A nanobody against an SCP2 sterol-binding domain

The surface covered in this design run was a patch where two helical stretches, a short strand and their adjoining loops came together. It belonged to an SCP2 sterol-binding domain-containing protein from Bacillales, and the binder was a nanobody with three variable loops, CDR1 to CDR3.

Target sequence: MSVREEFQNLIEKVKANPEHIDGMECVYQFDVSGEDEGTYVIELSEGNITYNEGEVDNPSCTIQLSSKNLIKLMHGNLNATTAFMMGKLKVKGNLSLAMKLEATLKKYQ

Starting nanobody: EVQLVESGGGLVKPGGSLRLSCAASGFTFRAIISAWFRQAPGKEREFVSKITEDGSTDYADSVKGRFTISRDNAKNSLYLQMNSLRAEDTAVYYCARTHERNWLWRLIWGQGTLVTVSS

Structure prediction before any mutation:
């Protein structure tokens, strides 16, 4: 399944049940390497999720990782703390939001 | 430059206890994530426990109920209380802390302290 398809699946899950993103006001940028390399952006605001491709100015958090690790993260199969500590992902900006993202994604599994 | 110094490792019999300490030297800093990892011979370094800035804790299933992470922010120190130790807990234990410089989050690792659990 492609990275774009994984984001579309996430969008559908969030729209069907937005309660797990209540109170989240942030913009996540994902710099994905490997298969489906590209820049993907998710905005969470007022219980809504917005998806875009391409860079944005001043994201709340930029997460840099491989496509394989992104898919694991989205399926709740990647411990983000371990991945960050072992150099499998990099974080720019708000690290606490990166940790919150992992917890939130697990709720949509 | 901030450095992390672990202490408290040693040889202990199964069922025993040890308390590990990790002190930062240099400047005081706030850590979003402070963690303990361990590495047994021939294995990858594995997660043991973390404590976040807000005080939330998390543990690997293999140590849950036996190990307790704690922190003293005023002393810039991290602790791991290890109880009911087992042979499989034998490893080099590393503390780690997040550090931000120039808008990028980086890792600071200690050099490790050896814990040996043997009869």
């Amino acid at each position: 399944m492609s990275v774009r398809e994984e984001f579309q699946n996430l969008i559908e899950k969030v729209k069907a049940n937005p309660e797990h993103i209540d109170g989240m006001e942030c913009v996540y940028q994902f710099d994905v390497s490997g298969e489906d390399e590209g820049t993907y952006v998710i905005e969470l605001s007022e219980g809504n999720i917005t998806y875009n491709e391409g860079e944005v100015d001043n994201p709340s958090c930029t997460i840099q990782l491989s496509s394989k690790n992104l898919i694991k993260l989205m399926h709740g199969n990647l411990n983000a703390t371990t991945a960050f500590m072992m150099g499998k992902l990099k974080v720019k900006g708000n690290l606490s939001l990166a940790m919150k993202l992992e917890a939130t994604l697990k709720k949509y599994q | 430059e901030v450095q992390l110094v672990e202490s408290g490792g040693g040889l202990v019999k199964p069922g025993g206890s040890l308390r590990l300490s990790c002190a930062a030297s240099g400047f005081t800093f706030r850590a979003i994530i402070s963690a303990w990892f361990r590495q047994a011979p021939g294995k990858e370094r594995e997660f043991v426990s973390k404590i976040t800035e807000d005080g939330s804790t998390d543990y690997a299933d293999s140590v849950k109920g036996r190990f307790t992470i704690s922190r003293d922010n005023a002393k810039n120190s991290l602790y791991l209380q290890m109880n009911s130790l087992r042979a499989e807990d034998t490893a080099v234990y590393y503390c780690a802390r997040t550090h931000e410089r120039n808008w990028l989050w980086r890792l600071i690792w200690g050099q490790g302290t050896l814990v040996t659990v043997s009869s």

Every verdict on binding came from a prediction about the interface, and the structures too were computed, not measured. In each round a script edited the working design, meaning the best nanobody so far. Residues were numbered sequentially along each chain, without an antibody numbering scheme.

Round 1. Leucine in place of Ile33 in CDR1 and asparagine in place of Leu104 in CDR3 left predicted affinity about the same. Neither the starting nanobody nor this variant could be placed reliably on the target, so there were no trustworthy contacts to compare.

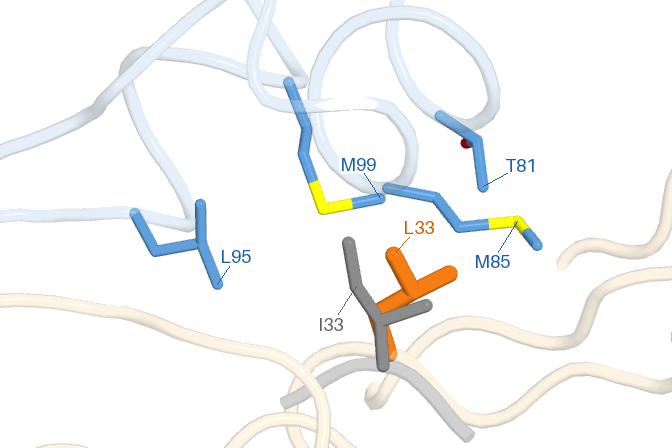
Leucine in place of Ile33, with the old side chain gray, the new one orange, and target Thr81, Met85, Leu95 and Met99 blue. Here and below, any dashes link polar atoms that lie close in one sampled model; the discussion ignores those that don't recur across predictions.

Round 2. Histidine in place of Lys50 in CDR2, with arginine in place of Trp105 in CDR3, was disfavored by the calculation. The binder's position remained uncertain, and the contacts offered no explanation.

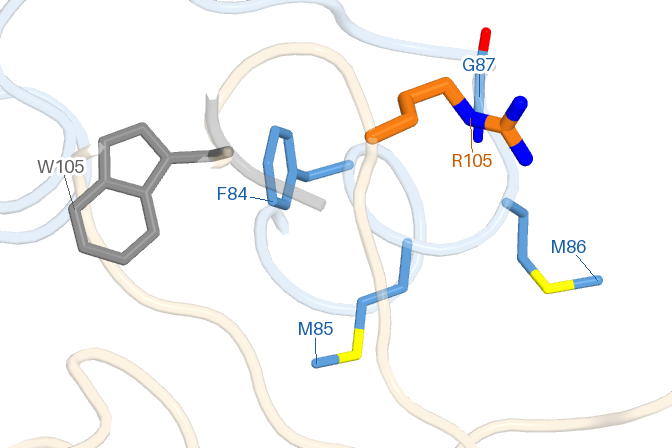
Arginine in place of Trp105, with the old binder overlaid on the new pose, beside target Phe84, Met85, Met86 and Gly87.

Round 3. With phenylalanine in place of Thr98 and aspartate in place of Trp103, the modelled interaction got weaker. CDR3 gained a ring at one site and traded a ring for a charge at another, but without a dependable pose the cause stayed unclear.

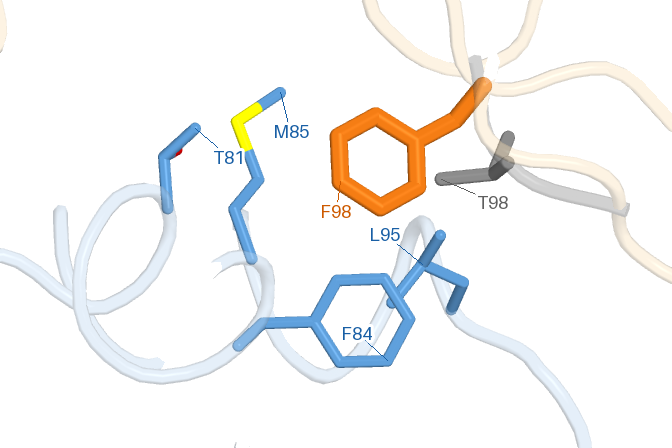
Phenylalanine in place of Thr98, with target Thr81, Phe84, Met85 and Leu95.

Round 4. Arginine in place of Trp105 was tried alone, and predicted affinity fell. This suggested that the position suited an aromatic ring better than a flexible, charged chain, although no settled contacts showed why.

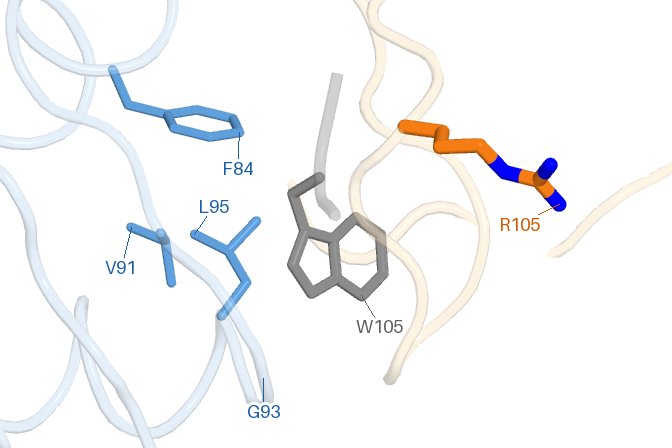
Arginine in place of Trp105, with target Phe84, Val91, Gly93 and Leu95.

Round 5. Threonine in place of Ser34 in CDR1 and leucine in place of Thr52 in CDR2 had a neutral predicted effect. The added bulk left the binding geometry unresolved.

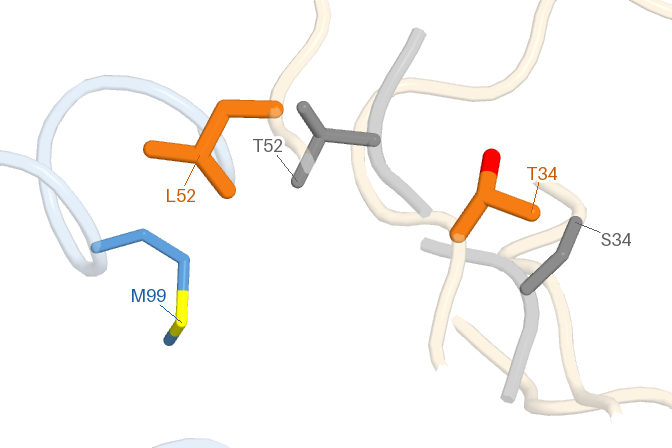
Leucine in place of Thr52 and threonine in place of Ser34, with target Met99.

Round 6. For tyrosine in place of Ile32 and glutamine in place of Ile33, the predicted effect was negative. Both edits made CDR1 more polar, but the model was too uncertain to supply a reason. The starting nanobody remained the working design.

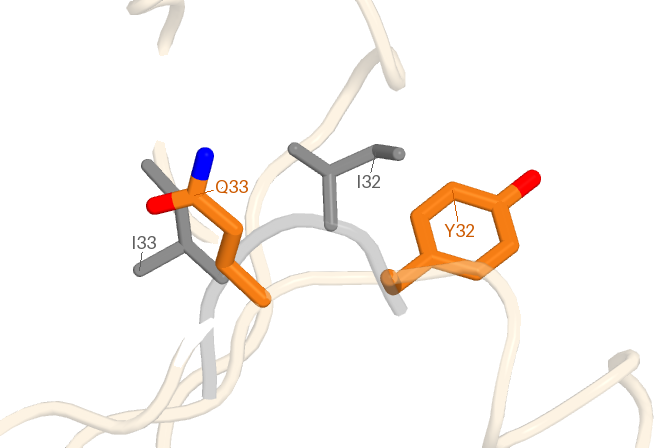
Glutamine in place of Ile33 and tyrosine in place of Ile32, with the old binder overlaid on the new pose.

Round 7. With alanine in place of Leu107 in CDR3, predicted affinity rose sharply. The nanobody now had a well-defined position, with Ala107 resting against target Met85. Leucine had probably been too bulky to let the surfaces meet, whereas a methyl group fitted between them. This became the working design.

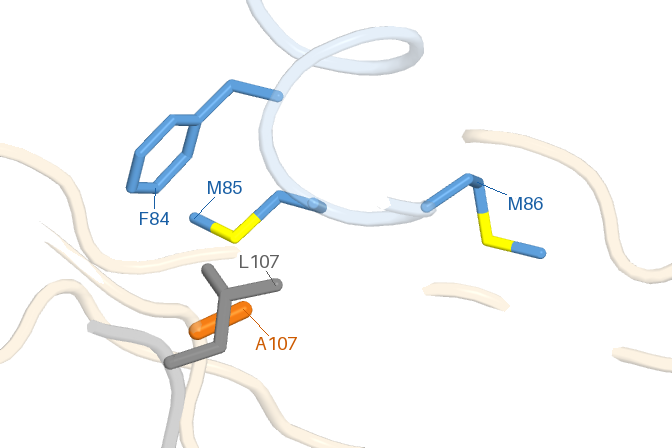
Alanine in place of Leu107, with target Phe84, Met85 and Met86.

Round 8. Phenylalanine in place of Trp105 made the modelled interaction weaker. Tryptophan had lain against target Phe84, Val91 and Leu95 and hydrogen-bonded to the backbone of target Gly93. Phenylalanine kept a backbone-to-backbone hydrogen bond with Val91, but lost the packing on that residue and the bond to Gly93. Its smaller ring, lacking the indole NH, likely explained the decline.

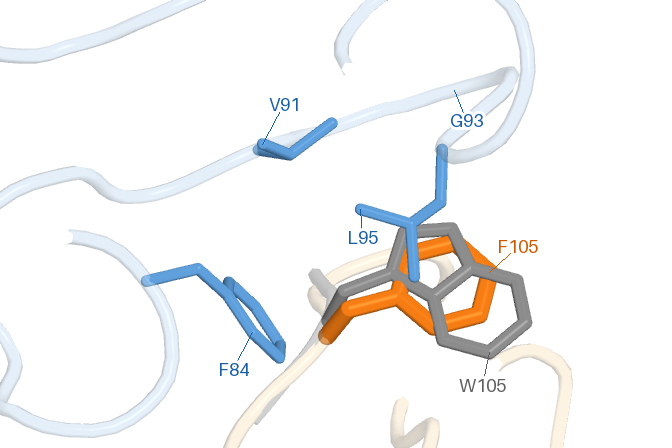
Phenylalanine in place of Trp105, with target Phe84, Val91, Gly93 and Leu95.

Round 9. Valine in place of Ala107 was disfavored by the calculation. It reached target Phe84 as well as Met85, and binder Phe37 gained contact with target Met86, but binder Trp109 lost its hydrogen bond to the Met85 backbone. Taken with the original leucine, this suggested a tight space where extra bulk disturbed the neighbors.

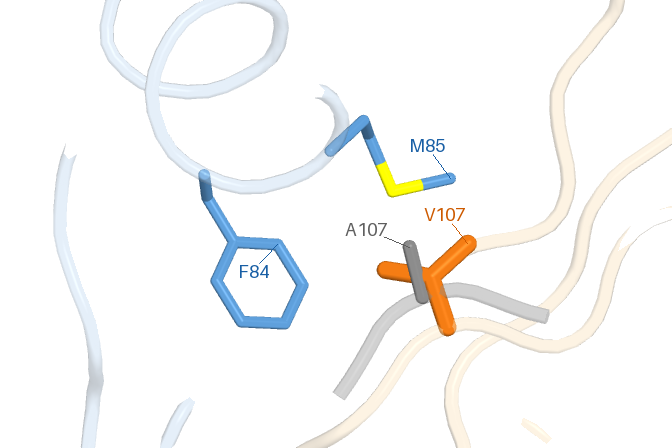
Valine in place of Ala107, with target Phe84 and Met85.

Round 10. Serine in place of Ile33 and tyrosine in place of Arg97 in CDR3 had a strongly negative predicted effect. Ile33 had packed against target Met85 and Met99, while Arg97 only grazed Met85; afterward, the binder had no reliable placement. Losing a nonpolar partner for the methionines was a plausible cause, but neither edit was tested alone.

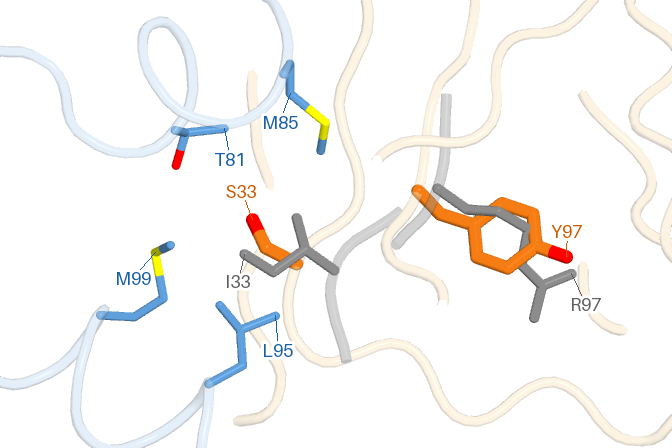
Serine in place of Ile33 and tyrosine in place of Arg97, with target Thr81, Met85, Leu95 and Met99.

Round 11. With serine in place of Thr98 and glutamate in place of Leu104, the modelled interaction got stronger. Ser98 kept threonine's contact with target Phe84 but gave up target Leu95. Glu104 lay along target Lys92 as leucine had, perhaps benefiting from the opposite charge. Elsewhere, binder Phe37 met target Met86, and binder Trp103 lost its backbone hydrogen bond with target Gly93. Both edits entered the working design, their separate contributions unknown.

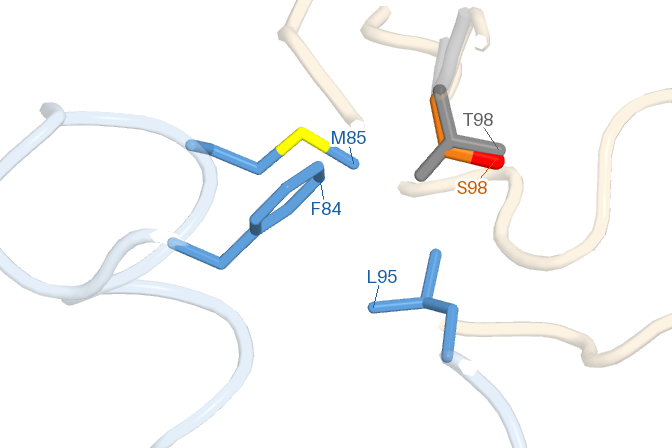
Serine in place of Thr98, with target Phe84, Met85 and Leu95.

Round 12. Lysine in place of Phe29 in CDR1, together with glycine in place of Trp103, was favored by the calculation. Binder position 29 made no lasting contact before or after. Trp103 had only brushed target Lys92 and Gly93, whereas Gly103 restored the backbone hydrogen bond with Gly93. Glycine's flexibility may have helped the loop settle there, though the paired edit prevented assigning credit. Both were carried forward.

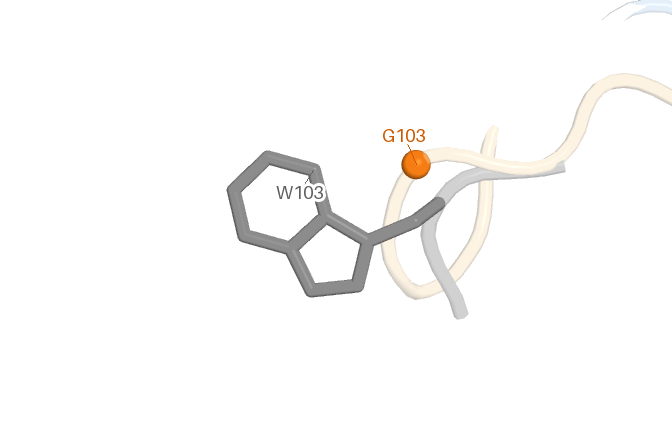
Glycine in place of Trp103.

Round 13. Isoleucine in place of Glu104 and valine in place of Ala107 were combined, and predicted affinity fell. Ile104 still touched target Lys92, without a complementary charge. Val107 and binder Ile33 gained target Phe84, but binder Ile32 left target Ser96, and binder Ala96 left target Met85. Binder Trp109 again lost its hydrogen bond, consistent with the crowding inferred in round 9.

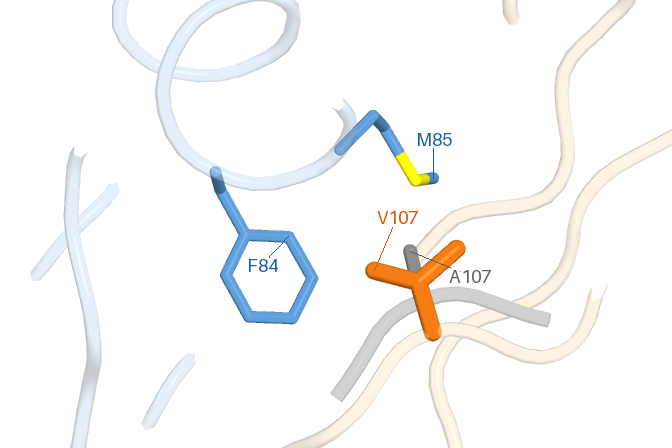
Valine in place of Ala107, with target Phe84 and Met85.

Round 14. For tyrosine in place of Lys50 and valine in place of Trp105, the predicted effect was negative. Tyr50 stayed against target Thr81 but lacked lysine's hydrogen bond to it. Val105 retained tryptophan's packing partners and the backbone bond with target Val91, yet lost the bond to target Gly93, as phenylalanine had. Binder Arg45 also parted from target Met86, while target Met85 lost its contact with binder Ala96 and its hydrogen bond with binder Trp109. Either edit could have contributed.

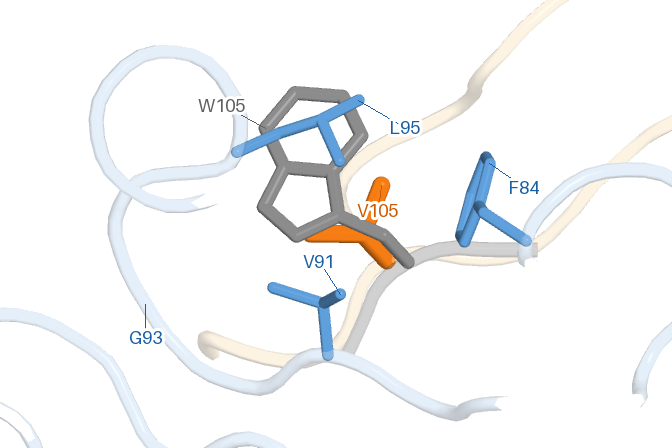
Valine in place of Trp105, with target Phe84, Val91, Gly93 and Leu95.

Round 15. Methionine in place of Ser34 left the modelled interaction essentially unchanged. Neither residue engaged the target consistently, which probably explained the indifference, and serine stayed.

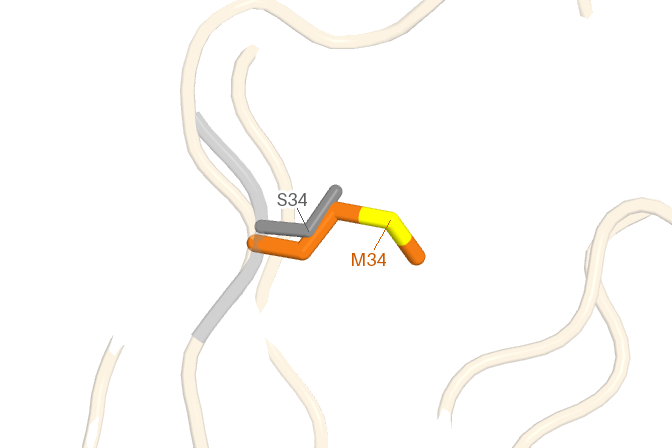
Methionine in place of Ser34.

Round 16. With glutamine in place of Lys50, predicted affinity held steady. Glutamine preserved both the packing and the hydrogen bond with target Thr81, suggesting that a long polar chain sufficed without a positive charge. The working design kept lysine.

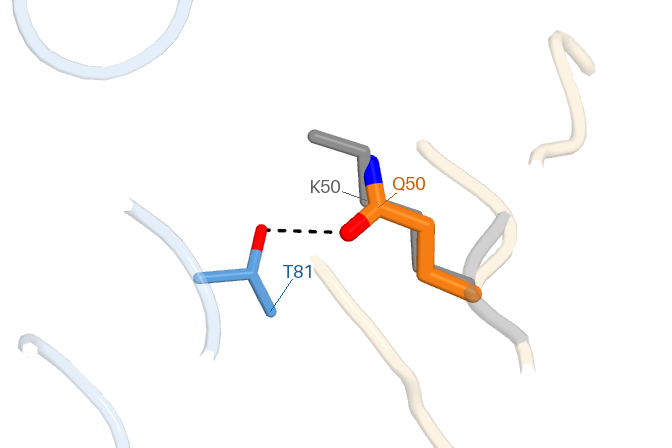
Glutamine in place of Lys50, with target Thr81.

Round 17. Glutamate in place of Thr52 was neither favored nor disfavored by the calculation. The position had no stable target contact in either form, so the new charge apparently found no partner. The edit was not kept.

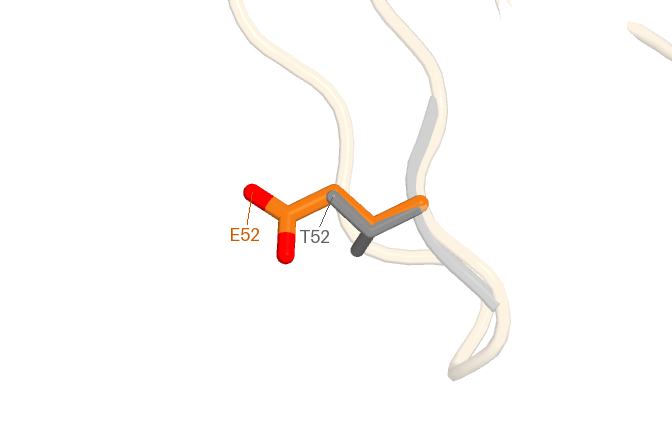
Glutamate in place of Thr52.

The best design overall came from round 12, and its predicted interaction was far stronger than that of the start. It carried lysine in place of Phe29, serine in place of Thr98, glycine in place of Trp103, glutamate in place of Leu104 and alanine in place of Leu107.

Final nanobody: EVQLVESGGGLVKPGGSLRLSCAASGFTKRAIISAWFRQAPGKEREFVSKITEDGSTDYADSVKGRFTISRDNAKNSLYLQMNSLRAEDTAVYYCARSHERNGEWRAIWGQGTLVTVSS

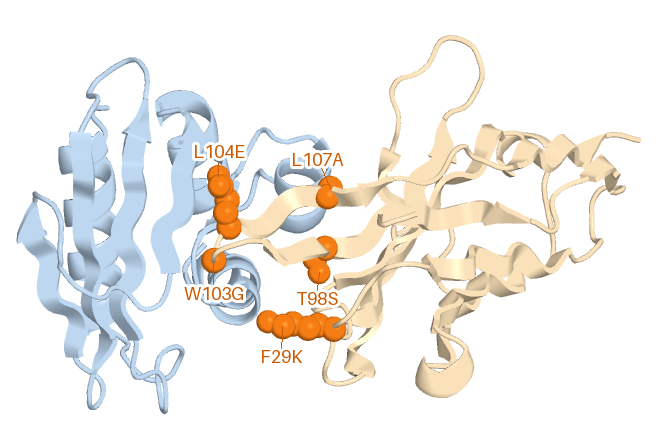
The final complex, with the target pale blue, the binder pale orange and the side chains that differ from the start as orange spheres.

The predictions favored a binder that fitted closely over the target's nonpolar Phe84, Met85, Met86 and Leu95 while hydrogen-bonding to nearby backbone. The clearest preferences in the binder were a small alanine at 107, against target Met85, and tryptophan at 105, which combined broad packing with a bond to target Gly93. Binder Ser98, Gly103 and Glu104 were favored only within paired edits, so the case for a small, a flexible and an acidic residue at those respective sites was less certain.

Around that center, nonpolar binder Ile32 and Ile33 covered target Leu95 and its neighbors, and either lysine or glutamine at binder position 50 supplied a hydrogen bond to target Thr81. The binder's framework also took part, through Phe37, Arg45, Phe47 and Trp109. The calculation disfavored valine or leucine at 107, every tested replacement of Trp105, and the pairs of edits that made position 33 polar, while edits at 34 and 52, away from steady contact, brought no predicted gain.